User: The target is an IrrE N-terminal-like domain-containing protein from Actinomycetota.

Target sequence: MALRSDNYYRELAAQAVRDAHIEEPPVPPTAIAAKLGVPIVELPFPSWFTAALVYEDGMPAILLNSTKEEATRRSGVGHLLGHLLIVLDDQSAGYPKEGLTYHRDADFLSEELEIPSFMVIDQAQKWFNDYRYLARLFGVSEKRMLDKMHALGILKNRGLLWDY

Starting binder: MKKKRKYFVELDNGNDNIKVSYFNSEELKKQFLKILKENPDTYDDFSDDWEDIREKMRKFAKLSGVSKEFVDFFWDIIEEVEEEYKKEK

Folding the sequences together gives this model.
């Protein structure tokens, strides 16, 4: 069950992006983390480990696997920042006592941090809905950008074959 | 070093959440094993450099706001997960 509406989280993520003074893609989640005061510790963890958000006595930090590709590291930090934003928005002491049950909300926030809807709309208008170029600008896969633009209603006739 | 600390850990390897208290590591081990079992292609031969990496984390912990106690806790769990996974047939 969602804690807030999608539009609420879209605005929350947009505000975090604006507070970090990020006006154009790509959106570097490390800049958002820096604005929030969350240190990122990058070390060569085992390959099965990507990233973790740790609260120690209410103080957040991110552990990040330096051996992962840049896109994976970017996405991992973004996902963890989604969880952090929920905690901060819920006015908890920045230290949840129970495991989070709001994975969908965190995933939505993470998507909005990495591919902010307001930026996609602006860039799509500027570049004539060229989803392949937009994917390059945001540093995400063409499938993710296409799905995002369909979700925003920017592209019509989203069929099984992606034919225009 | 005598104060008790609480940790909450969120992992990013398939959207699983984990809650861990300072004195309860079994839930974190379960989640790490689950990640590894569900992503066997990500299992590489781990470096014999575990102690060197642990020392680097301890140095960065002092600068990053993460305690040495957490570093030791976290890496003990990682090593236990690797050992347990290697025992699977």
């Amino acid at each position: 069950m969602a804690l807030r509406s999608d539009n609420y989280y879209r605005e929350l993520a947009a505000q975090a992006v604006r507070d970090a003074h990020i006006e154009e893609p790509p959106v570097p989640p490390t800049a958002i983390a820096a604005k929030l005061g969350v240190p990122i510790v990058e070390l060569p963890f085992p390959s099965w480990f990507t990233a973790a958000l740790v609260y120690e006595d209410g103080m957040p930090a991110i552990l990040l696997n330096s051996t992962k590709e840049e896109a994976t590291r970017r996405s991992g930090v973004g996902h963890l920042l989604g969880h952090l934003l929920i905690v901060l928005d819920d006015q908890s002491a920045g230290y949840p006592k129970e495991g989070l049950t709001y994975h969908r909300d965190a995933d939505f926030l993470s998507e909005e941090l990495e591919i902010p809807s307001f930026m996609v709309i602006d860039q799509a208008q500027k570049w004539f809905n060229d989803y392949r170029y937009l994917a390059r600008l945001f540093g995400v896969s063409e499938k993710r950008m296409l799905d995002k633009m369909h979700a925003l209603g920017i592209l019509k006739n989203r069929g099984l074959l992606w034919d225009y | 070093m005598k104060k008790k600390r609480k940790y909450f850990v969120e992992l990013d390897n398939g959207n699983d959440n984990i809650k861990v208290s300072y004195f309860n590591s079994e839930e974190l081990k379960k989640q790490f094993l689950k990640i590894l079992k569900e992503n066997p292609d990500t299992y590489d031969d781990f470096s014999d450099d575990w102690e060197d990496i642990r020392e680097k984390m301890r140095k960065f912990a002092k600068l990053s706001g993460v305690s040495k106690e957490f570093v030791d806790f976290f890496w003990d769990i990682i090593e236990e997960v690797e050992e347990e996974y290697k025992k699977e047939k």

Advisor: All structures and binding effects here are computational predictions, not experimental measurements.

User: What happens to the binder with glutamate in place of Asn17, isoleucine in place of Lys19, methionine in place of Thr42 and glutamate in place of Phe46?

Advisor: Predicted affinity is much lower, and no reliable pose emerges. In the parent, Asn17 hydrogen-bonds to target His83 and His103, while Phe46 rests on target Pro46. Putting a charge at that nonpolar contact may contribute.

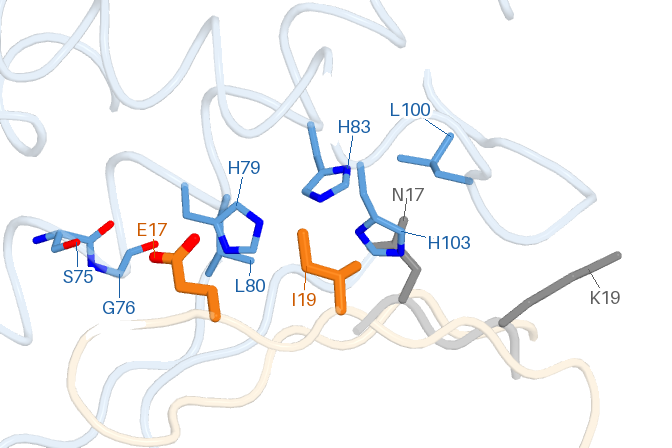
Glu17 and Ile19 on the parent's pose near target His83 and His103, with old side chains gray, new ones orange and target residues blue. Each close-up shows one of several predicted models, with close polar atoms joined by dashes; some don't hold up in repeat predictions, and the text doesn't count them.

User: What about aspartate in place of Lys6, arginine in place of Leu11 and glutamine in place of Met57?

Advisor: This is predicted to impair binding severely, leaving the pose uncertain. Binder Lys6 contacts target Tyr95, and Met57 lies against target Leu43 and Phe45, a greasy surface that probably suits glutamine poorly.

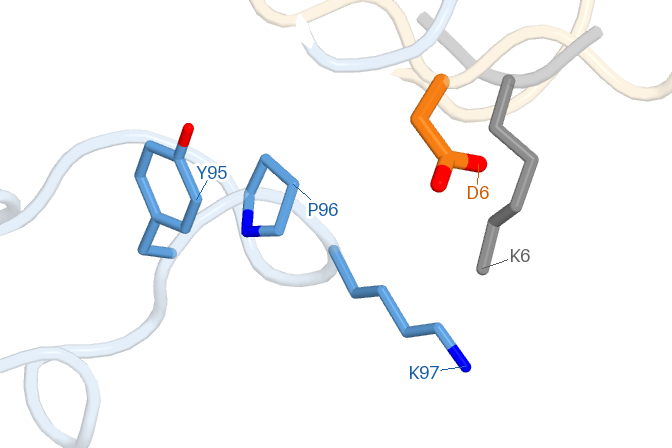
Aspartate in place of Lys6, near target Tyr95 and Pro96.

User: And tyrosine in place of Phe8, valine in place of Lys19 and leucine in place of Phe74?

Advisor: Predicted affinity is about the same, so the parent stays. In a shifted pose, Tyr8 still touches target Tyr55 but loses its backbone bond there, and the smaller Leu74 keeps target Phe45 but loses Phe49 and Leu63. Val19 reaches target His83, perhaps compensating.

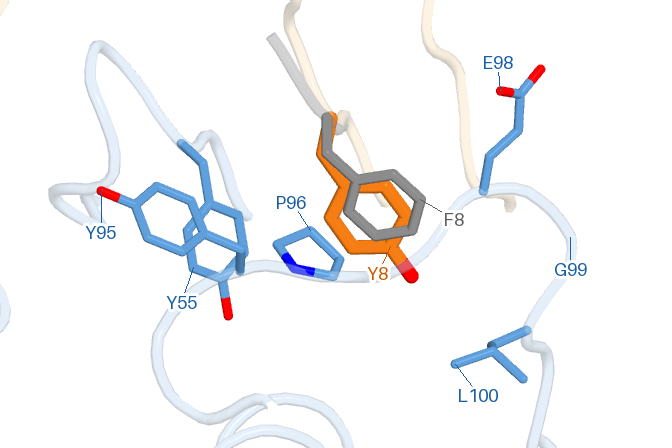
Tyrosine in place of Phe8, beside target Tyr55 and Pro96.

User: How about methionine in place of Phe8, phenylalanine in place of Thr42 and leucine in place of Ile78?

Advisor: The predicted effect is strongly negative, with no dependable pose. The parent's Phe8 sits against target Tyr55, Tyr95 and Pro96, while Thr42 and Ile78 touch target Trp48. The replacements are all hydrophobic, so shape may be the problem.

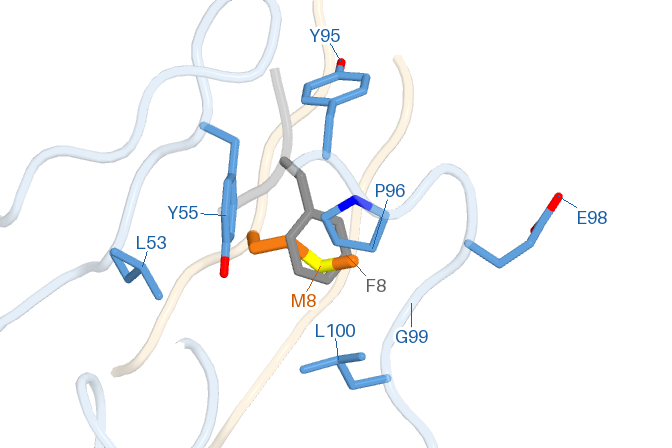
Met8 overlaid on the parent's pose, near target Tyr55 and Tyr95.

User: What does glutamine in place of Lys19 do, with valine in place of both Ile35 and Ile53?

Advisor: Predicted affinity is lower. The pose shifts and Gln19 hydrogen-bonds to target His79, but binder Asp12 no longer presses against target His79 and Leu80. The shorter valines also withdraw, Val35 from target Trp48 and Val53 largely from target Pro44, which may outweigh the new bond.

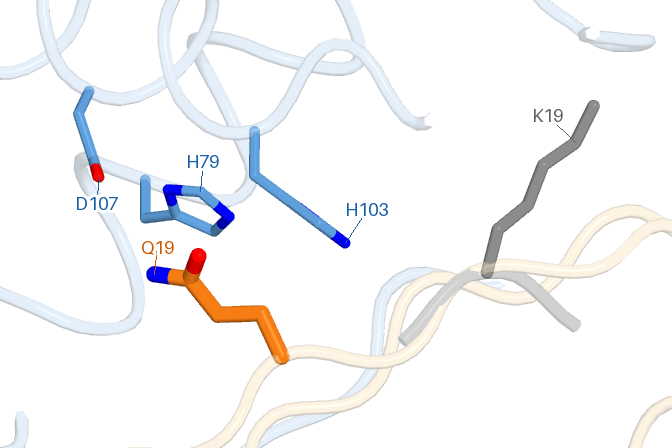
Glutamine in place of Lys19 near target His79 and His103, with the parent overlaid on the new pose.

User: Suppose we have aspartate in place of Asn17, proline in place of Leu36, serine in place of Asp44 and leucine in place of Phe74?

Advisor: That is predicted to impair binding greatly, and the placement is uncertain. Binder Leu36 touches target Trp48 from a helix that proline could disrupt, and Asp44 hydrogen-bonds to target Ser47. Leu74 appeared in a neutral mutant, so it is a less likely sole cause.

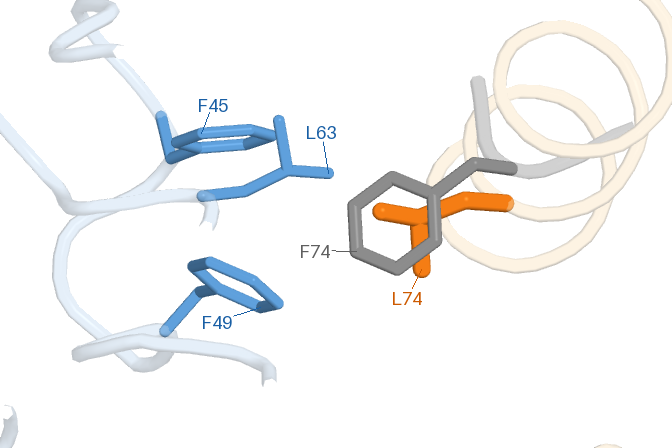
Leucine in place of Phe74, by target Phe45, Phe49 and Leu63.

User: And leucine in place of Phe32, valine in place of Phe60 and tyrosine in place of Phe74?

Advisor: Predicted affinity is far lower, without a trustworthy pose. The parent's rings cover nonpolar target residues: Phe32 meets Trp48 and Phe49, Phe60 meets Leu43, and Phe74 meets Phe45, Phe49 and Leu63. Smaller side chains may leave gaps, and tyrosine may bury an unpaired hydroxyl.

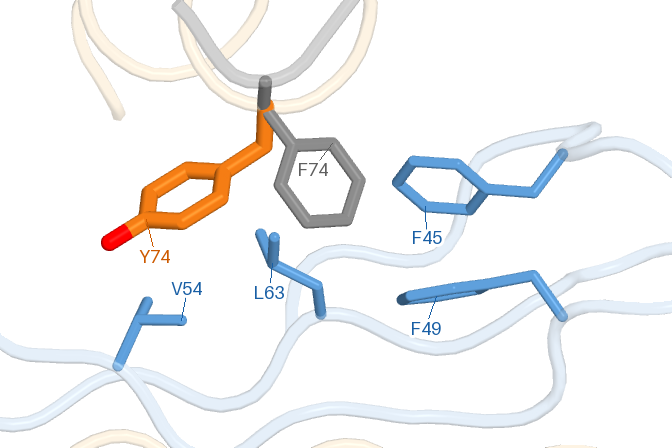
Tyrosine in place of Phe74, among target Phe45, Phe49 and Leu63.

User: What about valine in place of Leu11, serine in place of Asp12, phenylalanine in place of Leu36 and isoleucine in place of Met57?

Advisor: The predicted effect is heavily negative, and no pose is convincing. Binder Asp12 pairs its backbone with target Ala51 and contacts target His79 and Leu80, which serine might not reach. Branched Ile57 might also fit target Leu43 and Phe45 worse than flexible methionine.

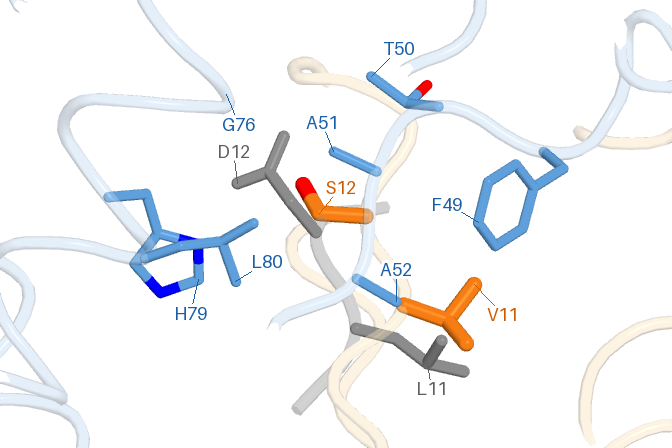
Val11 and Ser12 on the parent's pose, near target Ala51, His79 and Leu80.

User: How does the mutant with tryptophan in place of Leu11, threonine in place of Asp12 and tyrosine in place of Val66 fare?

Advisor: It is predicted to impair binding. Larger side chains add contacts: Trp11 with target Trp48 and Phe49, and Tyr66 with target Pro39, Met59 and Ala61. However, the pose shifts, Thr12 lacks aspartate's contacts with target His79 and Leu80, and binder Asp44 loses its bond to target Ser47.

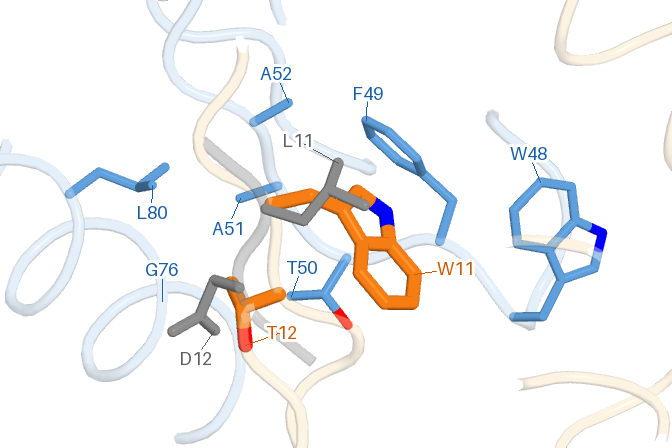
Trp11 and Thr12 beside target Trp48, Phe49 and Ala51.

User: And arginine in place of Lys4, proline in place of Asp12 and tyrosine in place of Phe74?

Advisor: Predicted affinity is much lower, with the pose unresolved. Binder Lys4 only grazes target Asp57, so the other mutations are likelier causes. Proline lacks an amide hydrogen and could break strand pairing with target Ala51, while Tyr74 again brings a hydroxyl to a nonpolar patch.

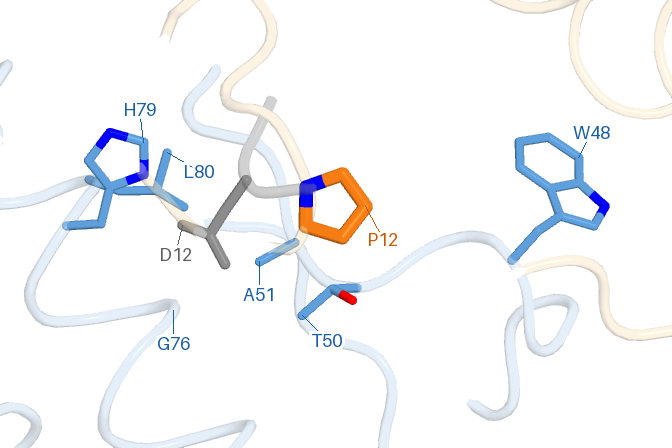
Pro12 overlaid on the parent's pose, near target Thr50 and Ala51.

User: What about tyrosine in place of Arg5, lysine in place of Tyr7 and lysine in place of Ser67?

Advisor: The predicted effect is sharply negative, and no reliable pose results. All the original residues contact target Glu56: Arg5 forms salt bridges with it and target Asp57, Tyr7 leans on it, and Ser67 hydrogen-bonds to it. Adding positive charge nearby apparently cannot replace that arrangement.

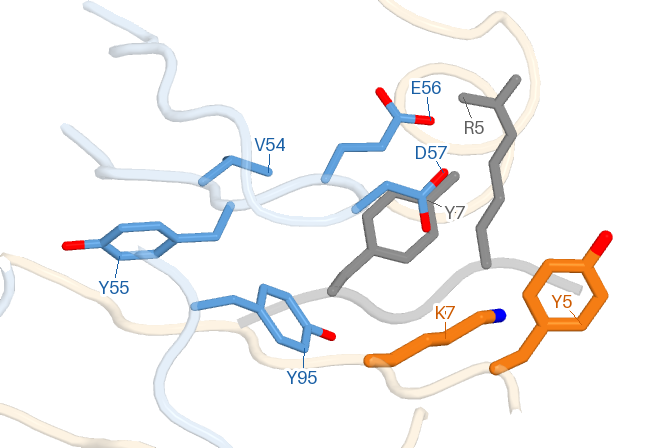
Tyr5 and Lys7 on the parent's pose, near target Glu56 and Asp57.

User: And histidine in place of Arg5, methionine in place of Leu11, and threonine in place of both Phe32 and Asp44?

Advisor: This is predicted to impair binding substantially, with no settled pose. Mostly uncharged histidine is unlikely to reproduce arginine's salt bridges, and Thr32 would cover much less of target Trp48 and Phe49. Either could matter.

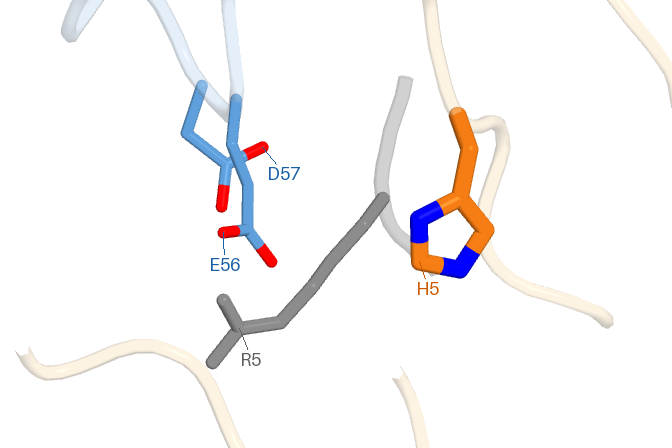
His5 overlaid on the parent's pose, by target Glu56 and Asp57.

User: What happens with glycine in place of Asp12, glutamate in place of Lys19 and tyrosine in place of Met57?

Advisor: The predicted effect is roughly neutral, and the parent is retained. The binder's strand slips, so Phe8 pairs with target Leu53 instead of Tyr55, and Gly12 bonds to target Thr50 instead of Ala51. Glu19 makes little contact. Tyr57 keeps target Leu43 and Phe45 and hydrogen-bonds to the backbone there, suggesting room for a ring.

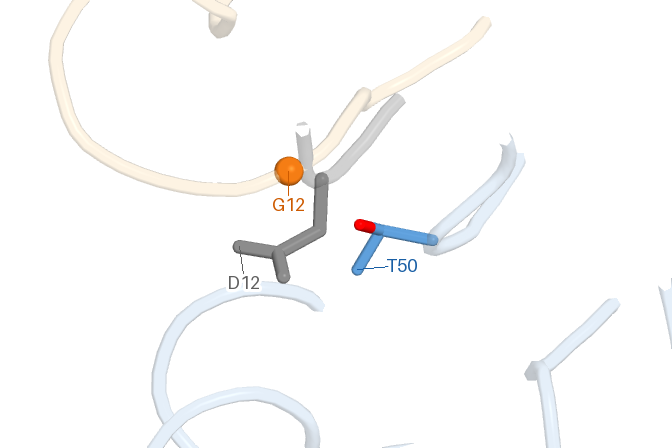
Glycine in place of Asp12 near target Thr50, with the parent overlaid on the new pose.

User: How about aspartate in place of Glu10, histidine in place of Leu11 and aspartate in place of Asn17?

Advisor: Predicted affinity is lower, and the pose is doubtful. Binder Glu10 pairs with target Leu53 and touches target His83, which shorter aspartate might miss. Asp17 could also disturb asparagine's bonds to target His83 and His103.

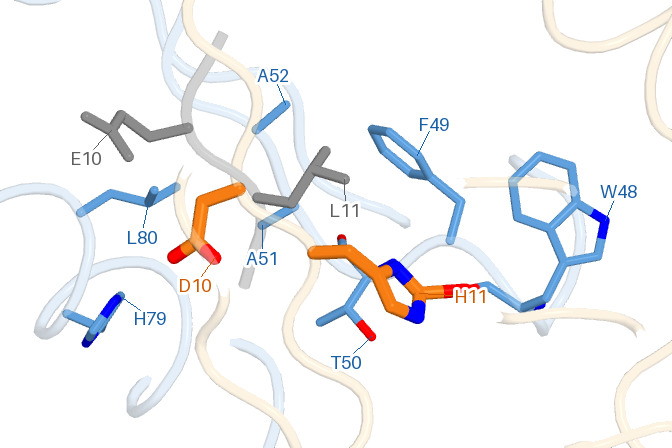
Asp10 and His11 near target Phe49, His79 and Leu80.

User: And isoleucine in place of Asp12, glutamate in place of Ile18, phenylalanine in place of Met57 and leucine in place of Val66?

Advisor: The predicted effect is positive, and this mutant becomes the parent. Ile12 gives up the hydrogen bond to target His79 but keeps the Ala51 pairing and nestles against target Thr50, Gly76 and Leu80. Phe57 extends methionine's contacts to target Val41 and Leu63, Leu66 settles on target Ala61, and Glu18 makes no lasting contact. Fuller nonpolar packing is a plausible reason, though no mutation is isolated.

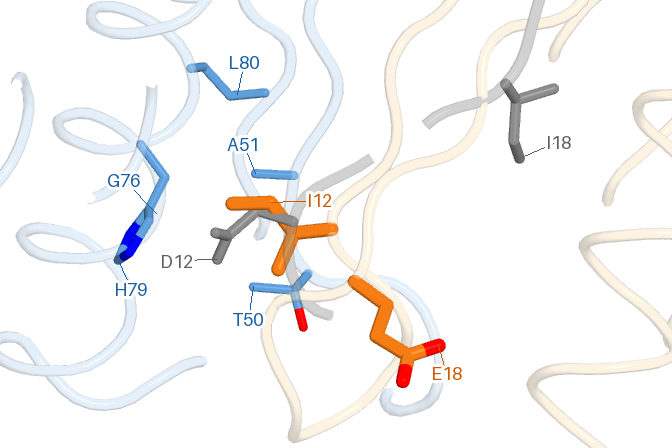
Ile12 and Glu18, with target Thr50, Ala51, Gly76 and Leu80.

User: On that parent, what about histidine in place of Glu10, methionine in place of Thr42, glutamate in place of Phe46 and phenylalanine in place of Glu82?

Advisor: Predicted affinity is far lower, with no credible pose. In this parent, Glu10 hydrogen-bonds to target His83, Glu82 does so to target Trp48, and Phe46 covers target Phe45 and Pro46. The mutations put all of these at risk.

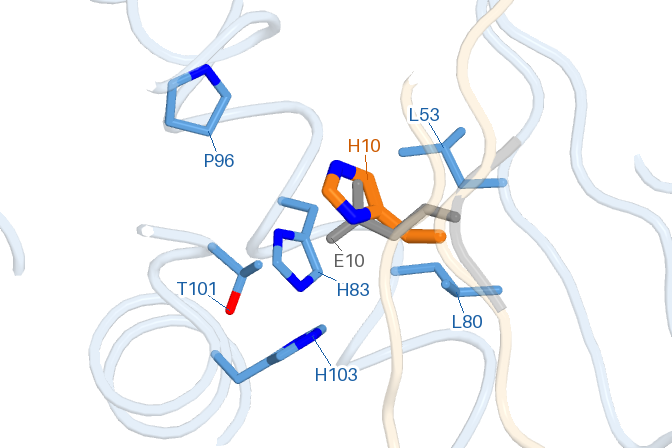
Histidine in place of Glu10, near target Leu53, Leu80 and His83.

User: And valine in place of Ser21, tyrosine in place of Leu36, asparagine in place of Thr42 and valine in place of Ile78?

Advisor: This is predicted to impair binding markedly. Tyr36 and Asn42 both lose contact with target Trp48, though Asn42 bonds to target Ser47, and Val78 no longer reaches target Phe45. Position 21 stays off the interface. Uncovering these aromatic residues probably explains the decline.

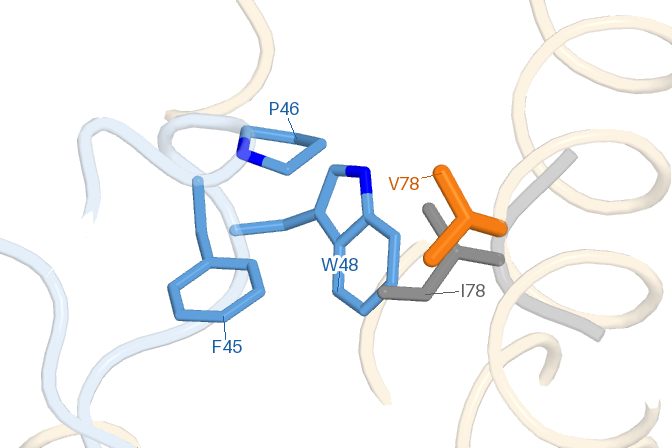
Valine in place of Ile78, by target Phe45, Pro46 and Trp48.

User: What about isoleucine in place of both Val9 and Lys19, with lysine in place of Gln31?

Advisor: Predicted affinity is higher, so these mutations are kept. Ile9 sits against target Val54 and Ile19 against target His83, where the old side chains only brushed the surface. Position 31 has no stable target contact either way. Closer packing may be responsible, although Ile19 also appeared in a much poorer mutant and cannot be credited alone.

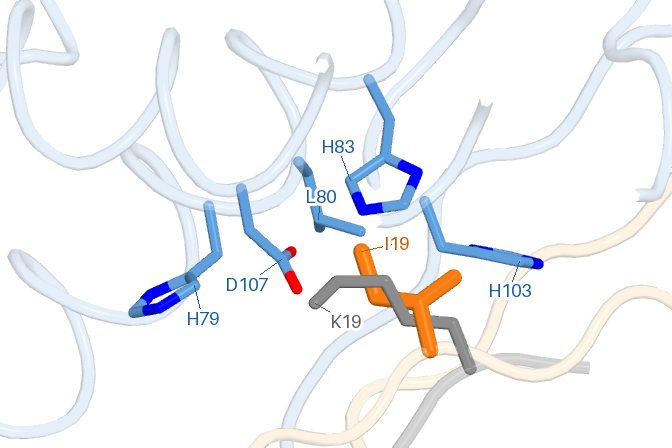
Isoleucine in place of Lys19, near target His79, His83 and His103.

User: Which design is best overall?

Advisor: That last mutant, which carries Ile9, Ile12, Glu18, Ile19, Lys31, Phe57 and Leu66. Its predicted affinity is far higher than the starting binder's, and its interface is modelled with confidence.

Final binder: MKKKRKYFIELINGNDNEIVSYFNSEELKKKFLKILKENPDTYDDFSDDWEDIREKFRKFAKLSGLSKEFVDFFWDIIEEVEEEYKKEK

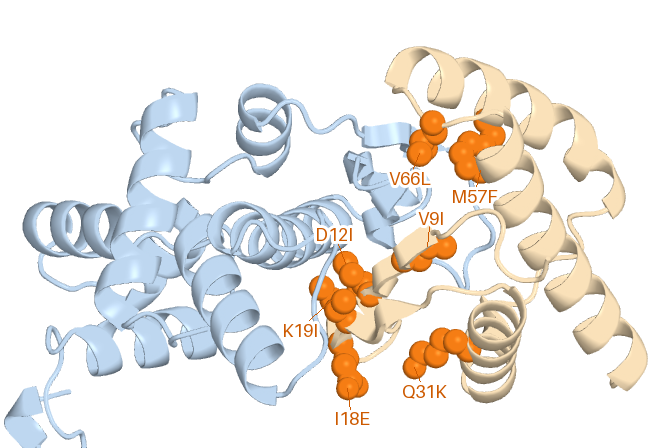
The final complex, with the target pale blue, the binder pale orange and side chains that differ from the start as orange spheres.

User: So what does this target want from a binder?

Advisor: The predictions favor a strand whose positions 8, 10 and 12 pair with the backbone of target Tyr55, Leu53 and Ala51. They favor an aromatic ring at binder position 8, glutamate at 10, and isoleucine at 9, 12 and 19.

The target's nonpolar patch of Leu43, Phe45, Trp48, Phe49 and Leu63 is best covered by binder phenylalanines at 32, 46, 57, 60 and 74, with Leu36, Thr42 and Ile78 around its Trp48. Polar anchors complete the interface: binder Arg5 and Ser67 at target Glu56, binder Asp44 at target Ser47, and binder Glu82 at target Trp48.

The predictions argue against proline in the pairing strand or at position 36, losing Arg5, and thinning the nonpolar cover or adding charge to it. Since the mutations always come in groups, these preferences are inferences about individual positions.